# Tuning a helical minibinder against a Sphingomonas protein

The target is a PEPxxWA-CTERM sorting domain-containing protein from Sphingomonas: MTTRHMLMAFTAPIALIAAPADAAIFAFNLTGATNAAFTIDSALLAPPAYADADTFIVDGIAGVFDGSAGTAESITFNVASFDGGLTIQLGSAFLNFFGSQLFTGSTTAPTFLTGSFALLEDGDLDLPATLTIGEVVSPVPEPASWAMMMAGFGIVGYAMRRRRAVVRFAAA

The starting design is a 79-residue minibinder: SEEERKRLRRRLLKALRELKILAYQTEQLGEEAEEAAENDGEKLKEIAETAKELAAMTKEKTAAAIEAIEEMIEEARRQ

Computed backbone of the complex, before any changes:
């Protein structure tokens, strides 16, 4: 065995690796005349199953729709100029919600906004809906995070000044 | 009226969103049909039934879009 094999292994360029994916699970809770709860893995946004200038679509989204477990054939998200919001397809039915754009970036590389969003089902002022989007974070930190947590408790005075903002602002 | 124009716009956008979804699904169905064409007759029957459903939904949403456009044109002429 020659050491020349080991030297070749150390020359791999890091720049060829795409930027790390922000792989995260986003939880959606919709309340109103229609109630829905579902999650979307951000890996489905790299890229979405369909995208054009106004819209992106993700397929096969499991959830609870009006109290019944099921799978939306598709969920569509729209840019602000296409009246924002989302469309949930359940079989042959379409549930349309209008409001702000629920993502930042392009439709080919979108990132979900988090927070609480006021929507209108079918754009009807008598059918208000509230959508919350939150990122699901692991409840069990990695071992290095345990060390960070222990160190963080040494800054108790700093933490006591923090006021909890219960609402996260969406850019839209 | 401004409120009527907003309502008509939302009807049109609703139909256009649904047509995009249906067009995308029709494209996916074509890919499934190519994969099934060799030796999966039961899958081809499922594809044929789905194609009829997508076509019917597409016709319905296209008619809704045309109606919304016609009403928007008429509303604009009243301005």
């Amino acid at each position: 065995m020659t050491t020349r094999h080991m030297l070749m292994a150390f020359t791999a360029p890091i720049a060829l690796i795409a930027a790390p994916a922000d792989a995260a699970i986003f939880a959606f809770n919709l309340t109103g005349a229609t109630n829905a709860a579902f999650t979307i893995d951000s890996a489905l946004l790299a890229p979405p199953a369909y995208a054009d200038a106004d819209t992106f679509i993700v397929d096969g989204i499991a959830g609870v729709f009006d109290g019944s477990a099921g799978t939306a054939e598709s969920i569509t998200f729209n840019v602000a100029s296409f009246d924002g919001g989302l469309t949930i397809q359940l079989g042959s039915a379409f549930l349309n919600f209008f409001g702000s754009q629920l993502f930042t970036g392009s439709t080919t590389a979108p990132t979900f906004l988090t927070g609480s969003f006021a929507l209108l089902e079918d754009g009807d002022l008598d059918l208000p809906a509230t959508l919350t989007i939150g990122e699901v974070v692991s409840p069990v930190p990695e071992p290095a995070s345990w060390a960070m947590m222990m160190a963080g408790f040494g800054i108790v005075g700093y933490a006591m000044r923090r006021r909890r903002a219960v609402v996260r602002f969406a850019a839209a | 009226s401004e409120e009527e124009r907003k309502r008509l716009r939302r009807r049109l956008l609703k139909a256009l969103r649904e047509l995009k979804i249906l067009a995308y699904q029709t494209e996916q169905l074509g890919e499934e049909a190519e994969e099934a064409a060799e030796n999966d007759g039961e899958k081809l029957k499922e594809i044929a039934e789905t194609a009829k459903e997508l076509a019917a939904m597409t016709k319905e949403k296209t008619a809704a879009a045309i109606e919304a456009i016609e009403e928007m044109i008429e509303e604009a002429r009243r301005q």

The binder lays its first helix across the target's strands and neighboring loops, with a little help from its second helix. Toward one end of the site lie the target's Phe82, Phe98 and acidic loop residues Asp83 and Asp122. Phe94 and Asn96 sit midway, and Tyr50, Asp52, Ile57 and Asp59 lie beyond. All structures and outcomes here are computed, and none comes from an assay. Every swap is made in the binder.

## Along the first helix

The first variant combines K14R, R17A and Y24F. The binder's Lys14 forms a salt bridge with target Asp122, and its Tyr24 hydrogen-bonds to target Asp59. Its Arg17 lies against the target's Asn78, Phe82 and Phe98, bonding to backbone at Phe82, Asp83, Gly84 and Phe97.

Predicted binding is far worse than that of the starting design. The binder shifts, the salt bridge and the bond from position 24 disappear, and Ala17 only grazes target Phe82. Losing arginine's backbone network is a likely cause, though the swaps are not tested separately.

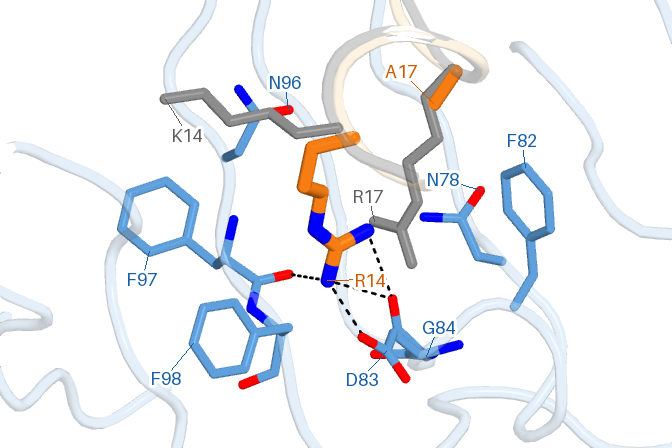
R17A and K14R near target Phe82, Asn96 and Phe98, with old side chains gray, new ones orange and target residues blue. Dashes in these pictures mark polar contacts in a single prediction; the text counts only contacts that most of the models share.

Next come R10K, L16V and Y24E. The binder's Arg10 touches target Phe98 and Gly123, Leu16 has no regular partner, and Tyr24 covers target Ala49, Tyr50, Ile57 and Asp59.

With these swaps, the binder is predicted to be neither appreciably tighter nor weaker, so the starting design stays. Lys10 pairs with target Asp126, Val16 reaches target Phe82, and Glu24 keeps only target Tyr50. Either the tyrosine is dispensable or the new contacts offset its loss.

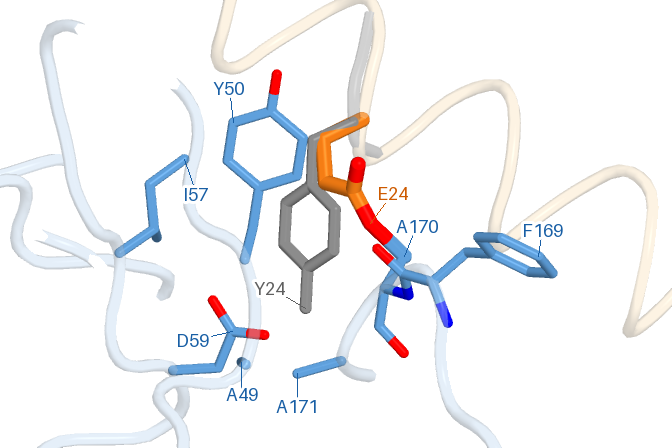
Y24E beside target Ala49, Tyr50, Ile57 and Asp59.

Q28E, E34L and K45E change binder residues that have no lasting contact with the target.

The model shows tighter binding, and all three carry forward into the best design so far. Glu28 sits near the like charge of target Asp59, and the other two remain clear of the target. The binder's Arg10 trades its bond to target Gly123 for a salt bridge with Asp126. These contacts do not readily explain the gain.

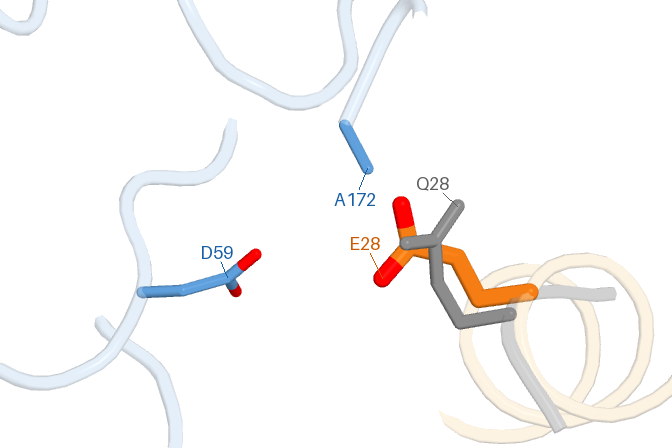
Q28E near target Asp59.

## Around the target's Phe94

The next variant carries R7K, E18R and M57L. The binder's Arg7 brushes target Asp124, Glu18 rests on target Phe94 and bonds to Asn96, and Met57, on the second helix, touches target Ser92.

Predicted binding is severely impaired. Lys7 and Leu57 make no consistent contact, while Arg18 bonds to the backbone of target Phe94 instead of to Asn96. Another positive charge beside the binder's Lys14 and Arg17 may be unwelcome, but the contact changes look small for such a drop.

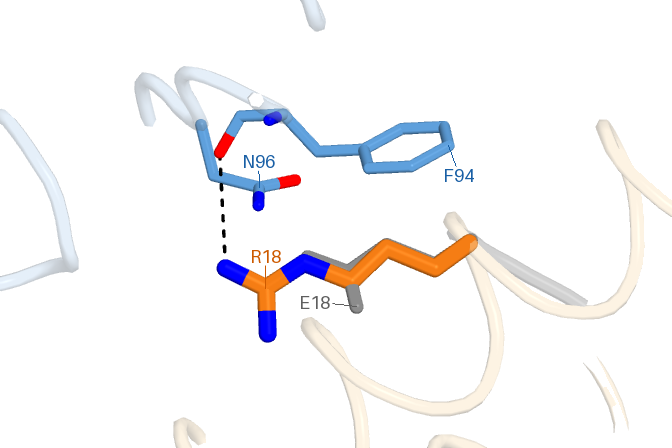
E18R beside target Phe94 and Asn96.

R7I, I21K and L22F again alter the binder's Arg7, along with Ile21 and Leu22. Both of the latter lean on target Phe94, and Ile21 also meets target Thr87.

Relative to the best design so far, predicted engagement is greatly reduced. Ile7 has no partner and Phe22 stays on target Phe94. Lys21 stretches to a salt bridge with target Asp59, while the binder's Lys20 and Gln25 lose hydrogen bonds. Placing a charge where a hydrophobic side chain sat may cost more than the bridge repays.

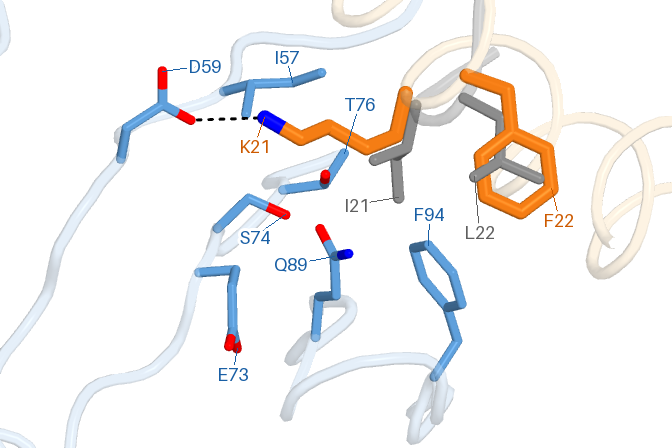
I21K and L22F among target Ile57, Asp59, Gln89 and Phe94.

R17A returns, now with Q25M and E28W. The binder's Arg17 holds its backbone network plus a bond to target Thr87, Gln25 bonds to target Glu73 and Gln89, and Glu28 lies near target Asp59.

Computed binding is much worse than that of the best design so far. The binder slips again: Ala17 and Met25 hardly reach the target, and Trp28 finds no partner. Both variants containing R17A have moved, suggesting that a long side chain here holds the helix in place.

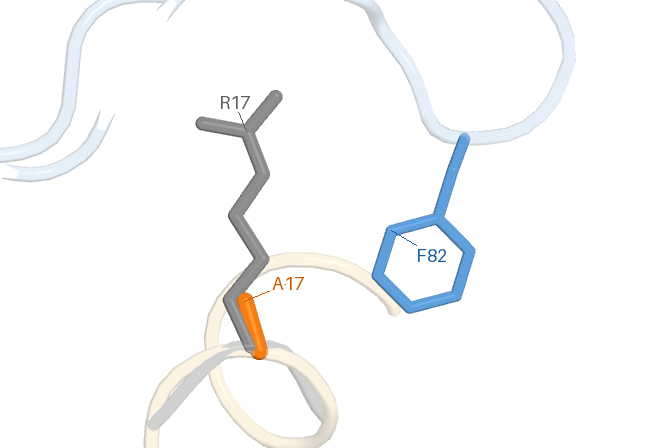
R17A beside target Phe82.

L13M, E18A and Q25N come next. The binder's Leu13 nestles against target Phe82, Asp83 and Phe98, Glu18 bonds to target Asn96, and Gln25 to target Glu73 and Gln89.

The predicted binder is about as tight as before, and the swaps are not kept. Met13 preserves leucine's contacts, as suits another flexible hydrophobic residue. Ala18 still touches target Phe94, and Asn25 only skims target Gln89. The lost hydrogen bonds from positions 18 and 25 appear to matter little.

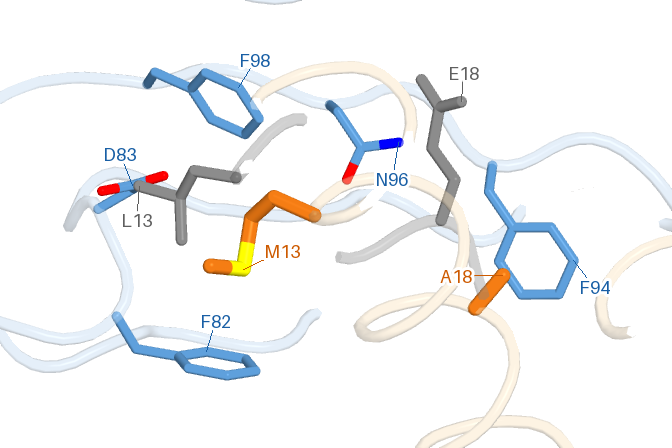
L13M and E18A with target Phe82, Asp83, Phe94, Asn96 and Phe98.

## The loop carrying the target's Asp83

Another variant introduces R7N, R9Y and Y24M. The binder's Arg7 lies at the fringe, Arg9 forms a salt bridge with target Asp83, and Tyr24 bonds to target Asp59.

The prediction is far looser binding. Asn7 is out of contact, Tyr9 scarcely meets the loop, and Met24 stays against target Tyr50, Ile57 and Asp59 without the hydrogen bond. Since Y24E was tolerated, the lost salt bridge is a stronger suspect. Every variant replacing Arg7 has also fared badly, although its faint contact offers little explanation.

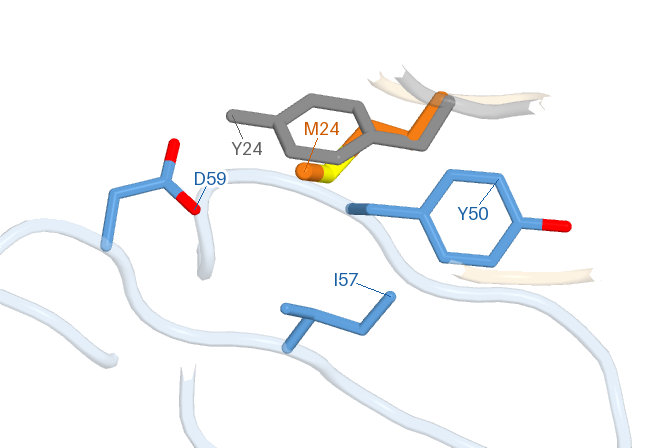
Y24M against target Tyr50, Ile57 and Asp59.

L13V, R17Y and I21Y alter successive turns of the helix. The binder's Leu13 and Arg17 share target Phe82 and Phe98, while Ile21 sits on target Thr87 and Phe94.

Modelled binding is heavily impaired. No reliable arrangement of the complex emerges, so new contacts cannot be read. Two added rings may be hard to fit on this face, but that is a guess.

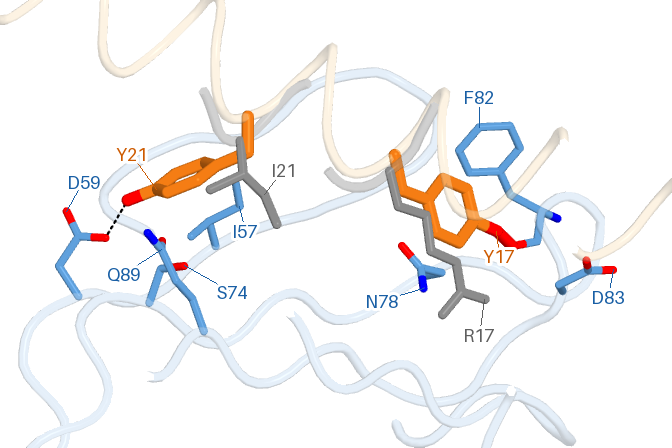
R17Y and I21Y with target Ile57, Asn78, Phe82 and Gln89.

Now consider R10Q, Q25N and E31K. The binder's Arg10 touches target Phe98 and pairs with Asp126, Gln25 bonds to target Glu73 and Gln89, and Glu31 has no regular contact.

Predicted engagement improves, making this the best design so far, with all three swaps retained. Gln10 keeps target Phe98 and hydrogen-bonds to Asp83, while the binder's Arg9 gains a backbone bond to target Ser81. Asn25 makes only glancing contact and Lys31 none, but the binder's Glu28 no longer crowds target Asp59. A firmer hold on the loop and less repulsion could both contribute.

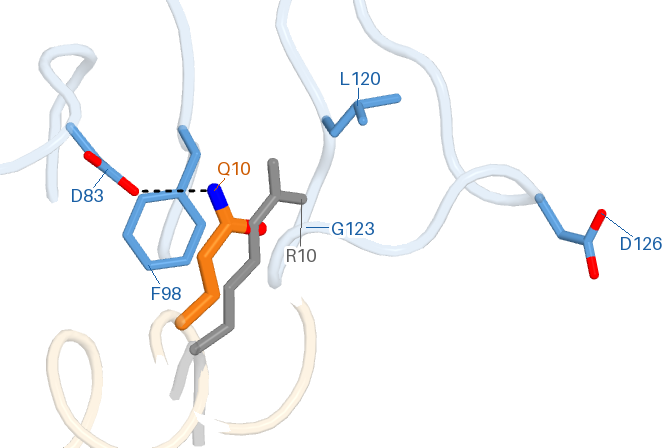
R10Q with target Asp83, Phe98, Gly123 and Asp126.

R9H, E18D and M57R are tried on this new background. The binder's Arg9 holds target Ser81 and Asp83, Glu18 touches target Phe94, and Met57 touches target Ser92.

Binding is predicted to be worse than that of the best design so far. Asp18 bonds to target Asn96 and Arg57 to the backbone of target Ser92, but His9 lets go of the loop. Shorter and usually neutral, histidine is probably a poor substitute beside an aspartate.

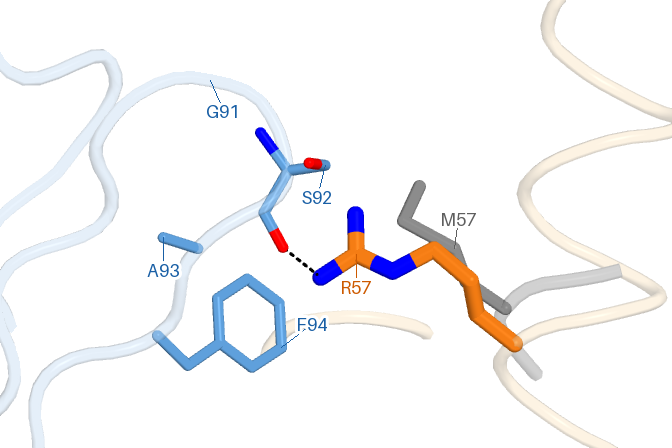
M57R next to target Ser92 and Phe94.

## The target's aromatic patches

L13F, E18D and Y24F follow. The binder's Leu13 contacts target Phe82, Asp83 and Phe98, Glu18 meets target Phe94, and Tyr24 donates its hydrogen bond to target Asp59.

These swaps yield a weaker binder in the model. Asp18 again bonds to target Asn96, and Phe24 keeps tyrosine's neighbors without the hydroxyl bond. Phe13 loses target Phe98, and the loop bonds from the binder's Arg9 to Ser81 and Gln10 to Asp83 vanish. A rigid ring at 13 may disturb this corner, though E18D also appeared in the previous setback.

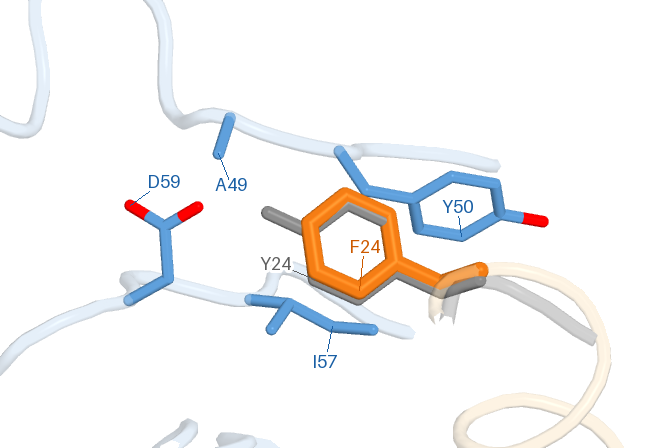
Y24F beside target Ala49, Tyr50, Ile57 and Asp59.

The next variant holds K14H, K20N and Y24K. The binder's Lys14 lies against target Asn96 and Asp122. Its Lys20 pairs with target Asp52 and bonds to Thr55, and its Tyr24 covers target Tyr50 and Ile57.

The calculation gives much looser binding, with no dependable placement of the binder. Removing lysines from beside target aspartates plausibly hurts, but no contacts are available to confirm it.

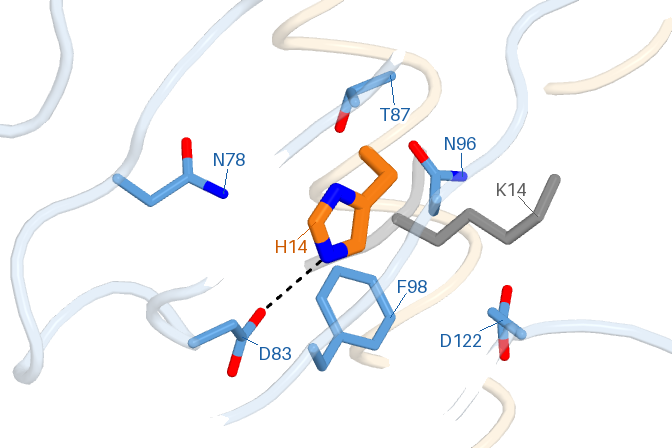
K14H with target Asn96, Phe98 and Asp122.

Q10R, L13I and R17W rework the binder residues around target Phe98. Gln10 bonds to target Asp83, Leu13 touches target Phe82, and Arg17 bonds to the target's backbone and Asn96.

Predicted binding is roughly preserved, and the best design so far stays. Arg10 bonds to the backbone of target Gly123, and Ile13 keeps leucine's partners. Trp17 spreads across the target's Asn78, Phe82, Asp83, Asn96, Phe97 and Phe98, retaining the backbone bond to Phe82. Its broad ring, with an NH donor, may replace through packing what it loses in hydrogen bonds.

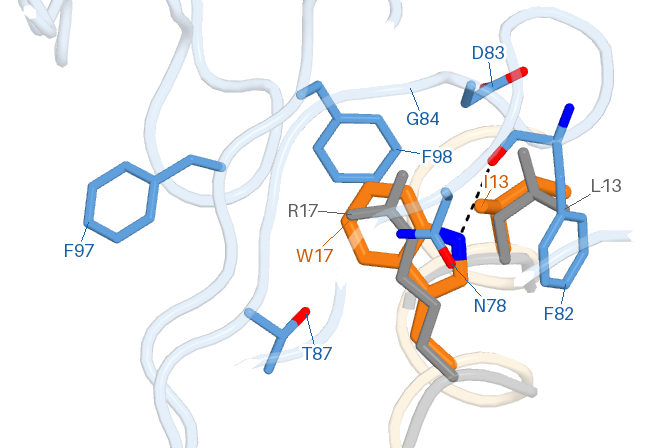
R17W and L13I among target Asn78, Phe82, Asp83, Phe97 and Phe98.

With K14Y, L16Q and E18Y, the residues replaced are the binder's Lys14, by target Asn96 and Asp122, Leu16, just brushing target Phe82, and Glu18, on target Phe94.

Predicted engagement drops sharply. Tyr14 reaches target Phe98 and Gly123, Gln16 settles on target Phe82, and Tyr18 adds target Asn96. However, the binder moves, and its Arg9, Gln10 and Lys20 each lose hydrogen bonding. The new contacts seem to come at the expense of the original fit.

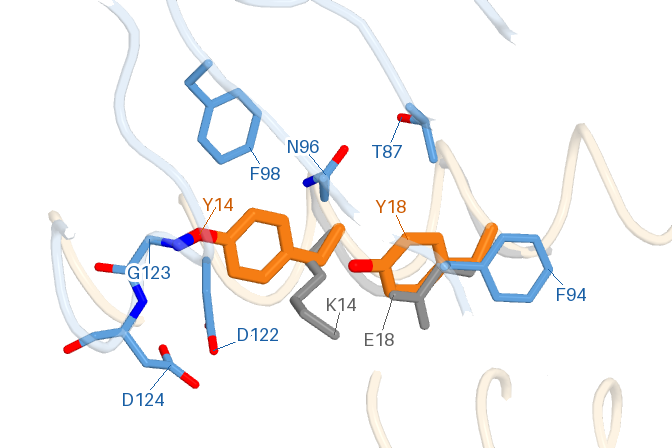
K14Y and E18Y near target Phe94, Asn96, Phe98, Asp122 and Gly123.

R17K, E18Q and I21V are chemically conservative. The binder's Arg17 holds its backbone network, Glu18 rests on target Phe94, and Ile21 spans target Thr87, Gln89 and Phe94.

Computed binding falls far below that of the best design so far. Lys17 keeps the aromatic neighbors, but of the hydrogen bonds only that to target Gly84 survives. Gln18 and Val21 touch just target Phe94. Lysine offers neither arginine's spread of donors nor tryptophan's broad face, and valine probably leaves its space underfilled.

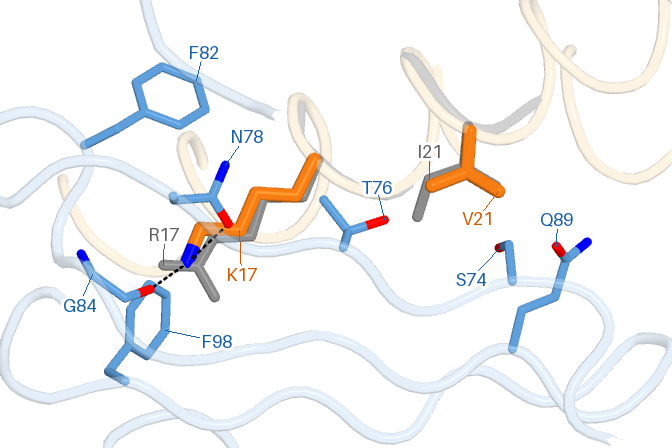
R17K and I21V with target Asn78, Phe82, Gly84, Gln89 and Phe98.

## What this target wants

The overall best design carries R10Q, Q25N, Q28E, E31K, E34L and K45E. It is predicted to bind far better than the start, with a confidently modelled interface: SEEERKRLRQRLLKALRELKILAYNTEELGKEALEAAENDGEKLEEIAETAKELAAMTKEKTAAAIEAIEEMIEEARRQ

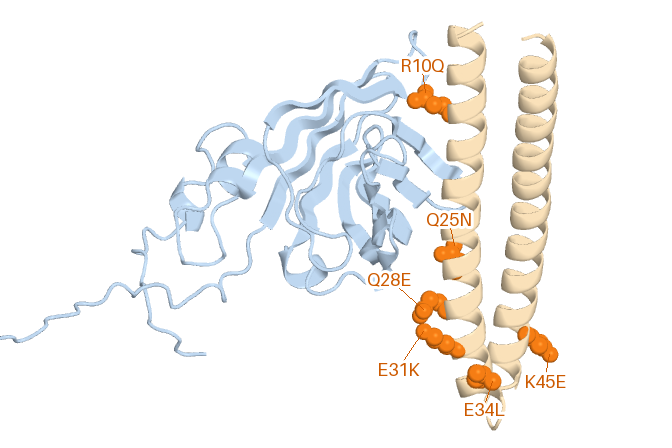
The final complex, with the target pale blue, the binder pale orange and side chains that differ from the start as orange spheres.

Because swaps came in groups, preferences at single positions are inferences. The predictions favor a large, flat hydrogen-bond donor at binder position 17, against the target's Phe82 and Phe98. Arginine serves and tryptophan appears tolerated, while variants with alanine, lysine or tyrosine fare badly. Beside it, they favor leucine, methionine or isoleucine at binder position 13, and isoleucine at 21, against target Phe94.

Around that core, the predictions favor keeping the binder's Arg9 and Gln10 at target Asp83, its Lys14 near target Asp122, and its Lys20 at target Asp52. Binder Tyr24 suits the target's Tyr50 and Asp59, although it may not be essential, and position 25 can spare its hydrogen bonds. The changes to avoid are those that shrink position 17, put a charge or ring at 21, or add bulk at 14 and 18, even when they promise new contacts.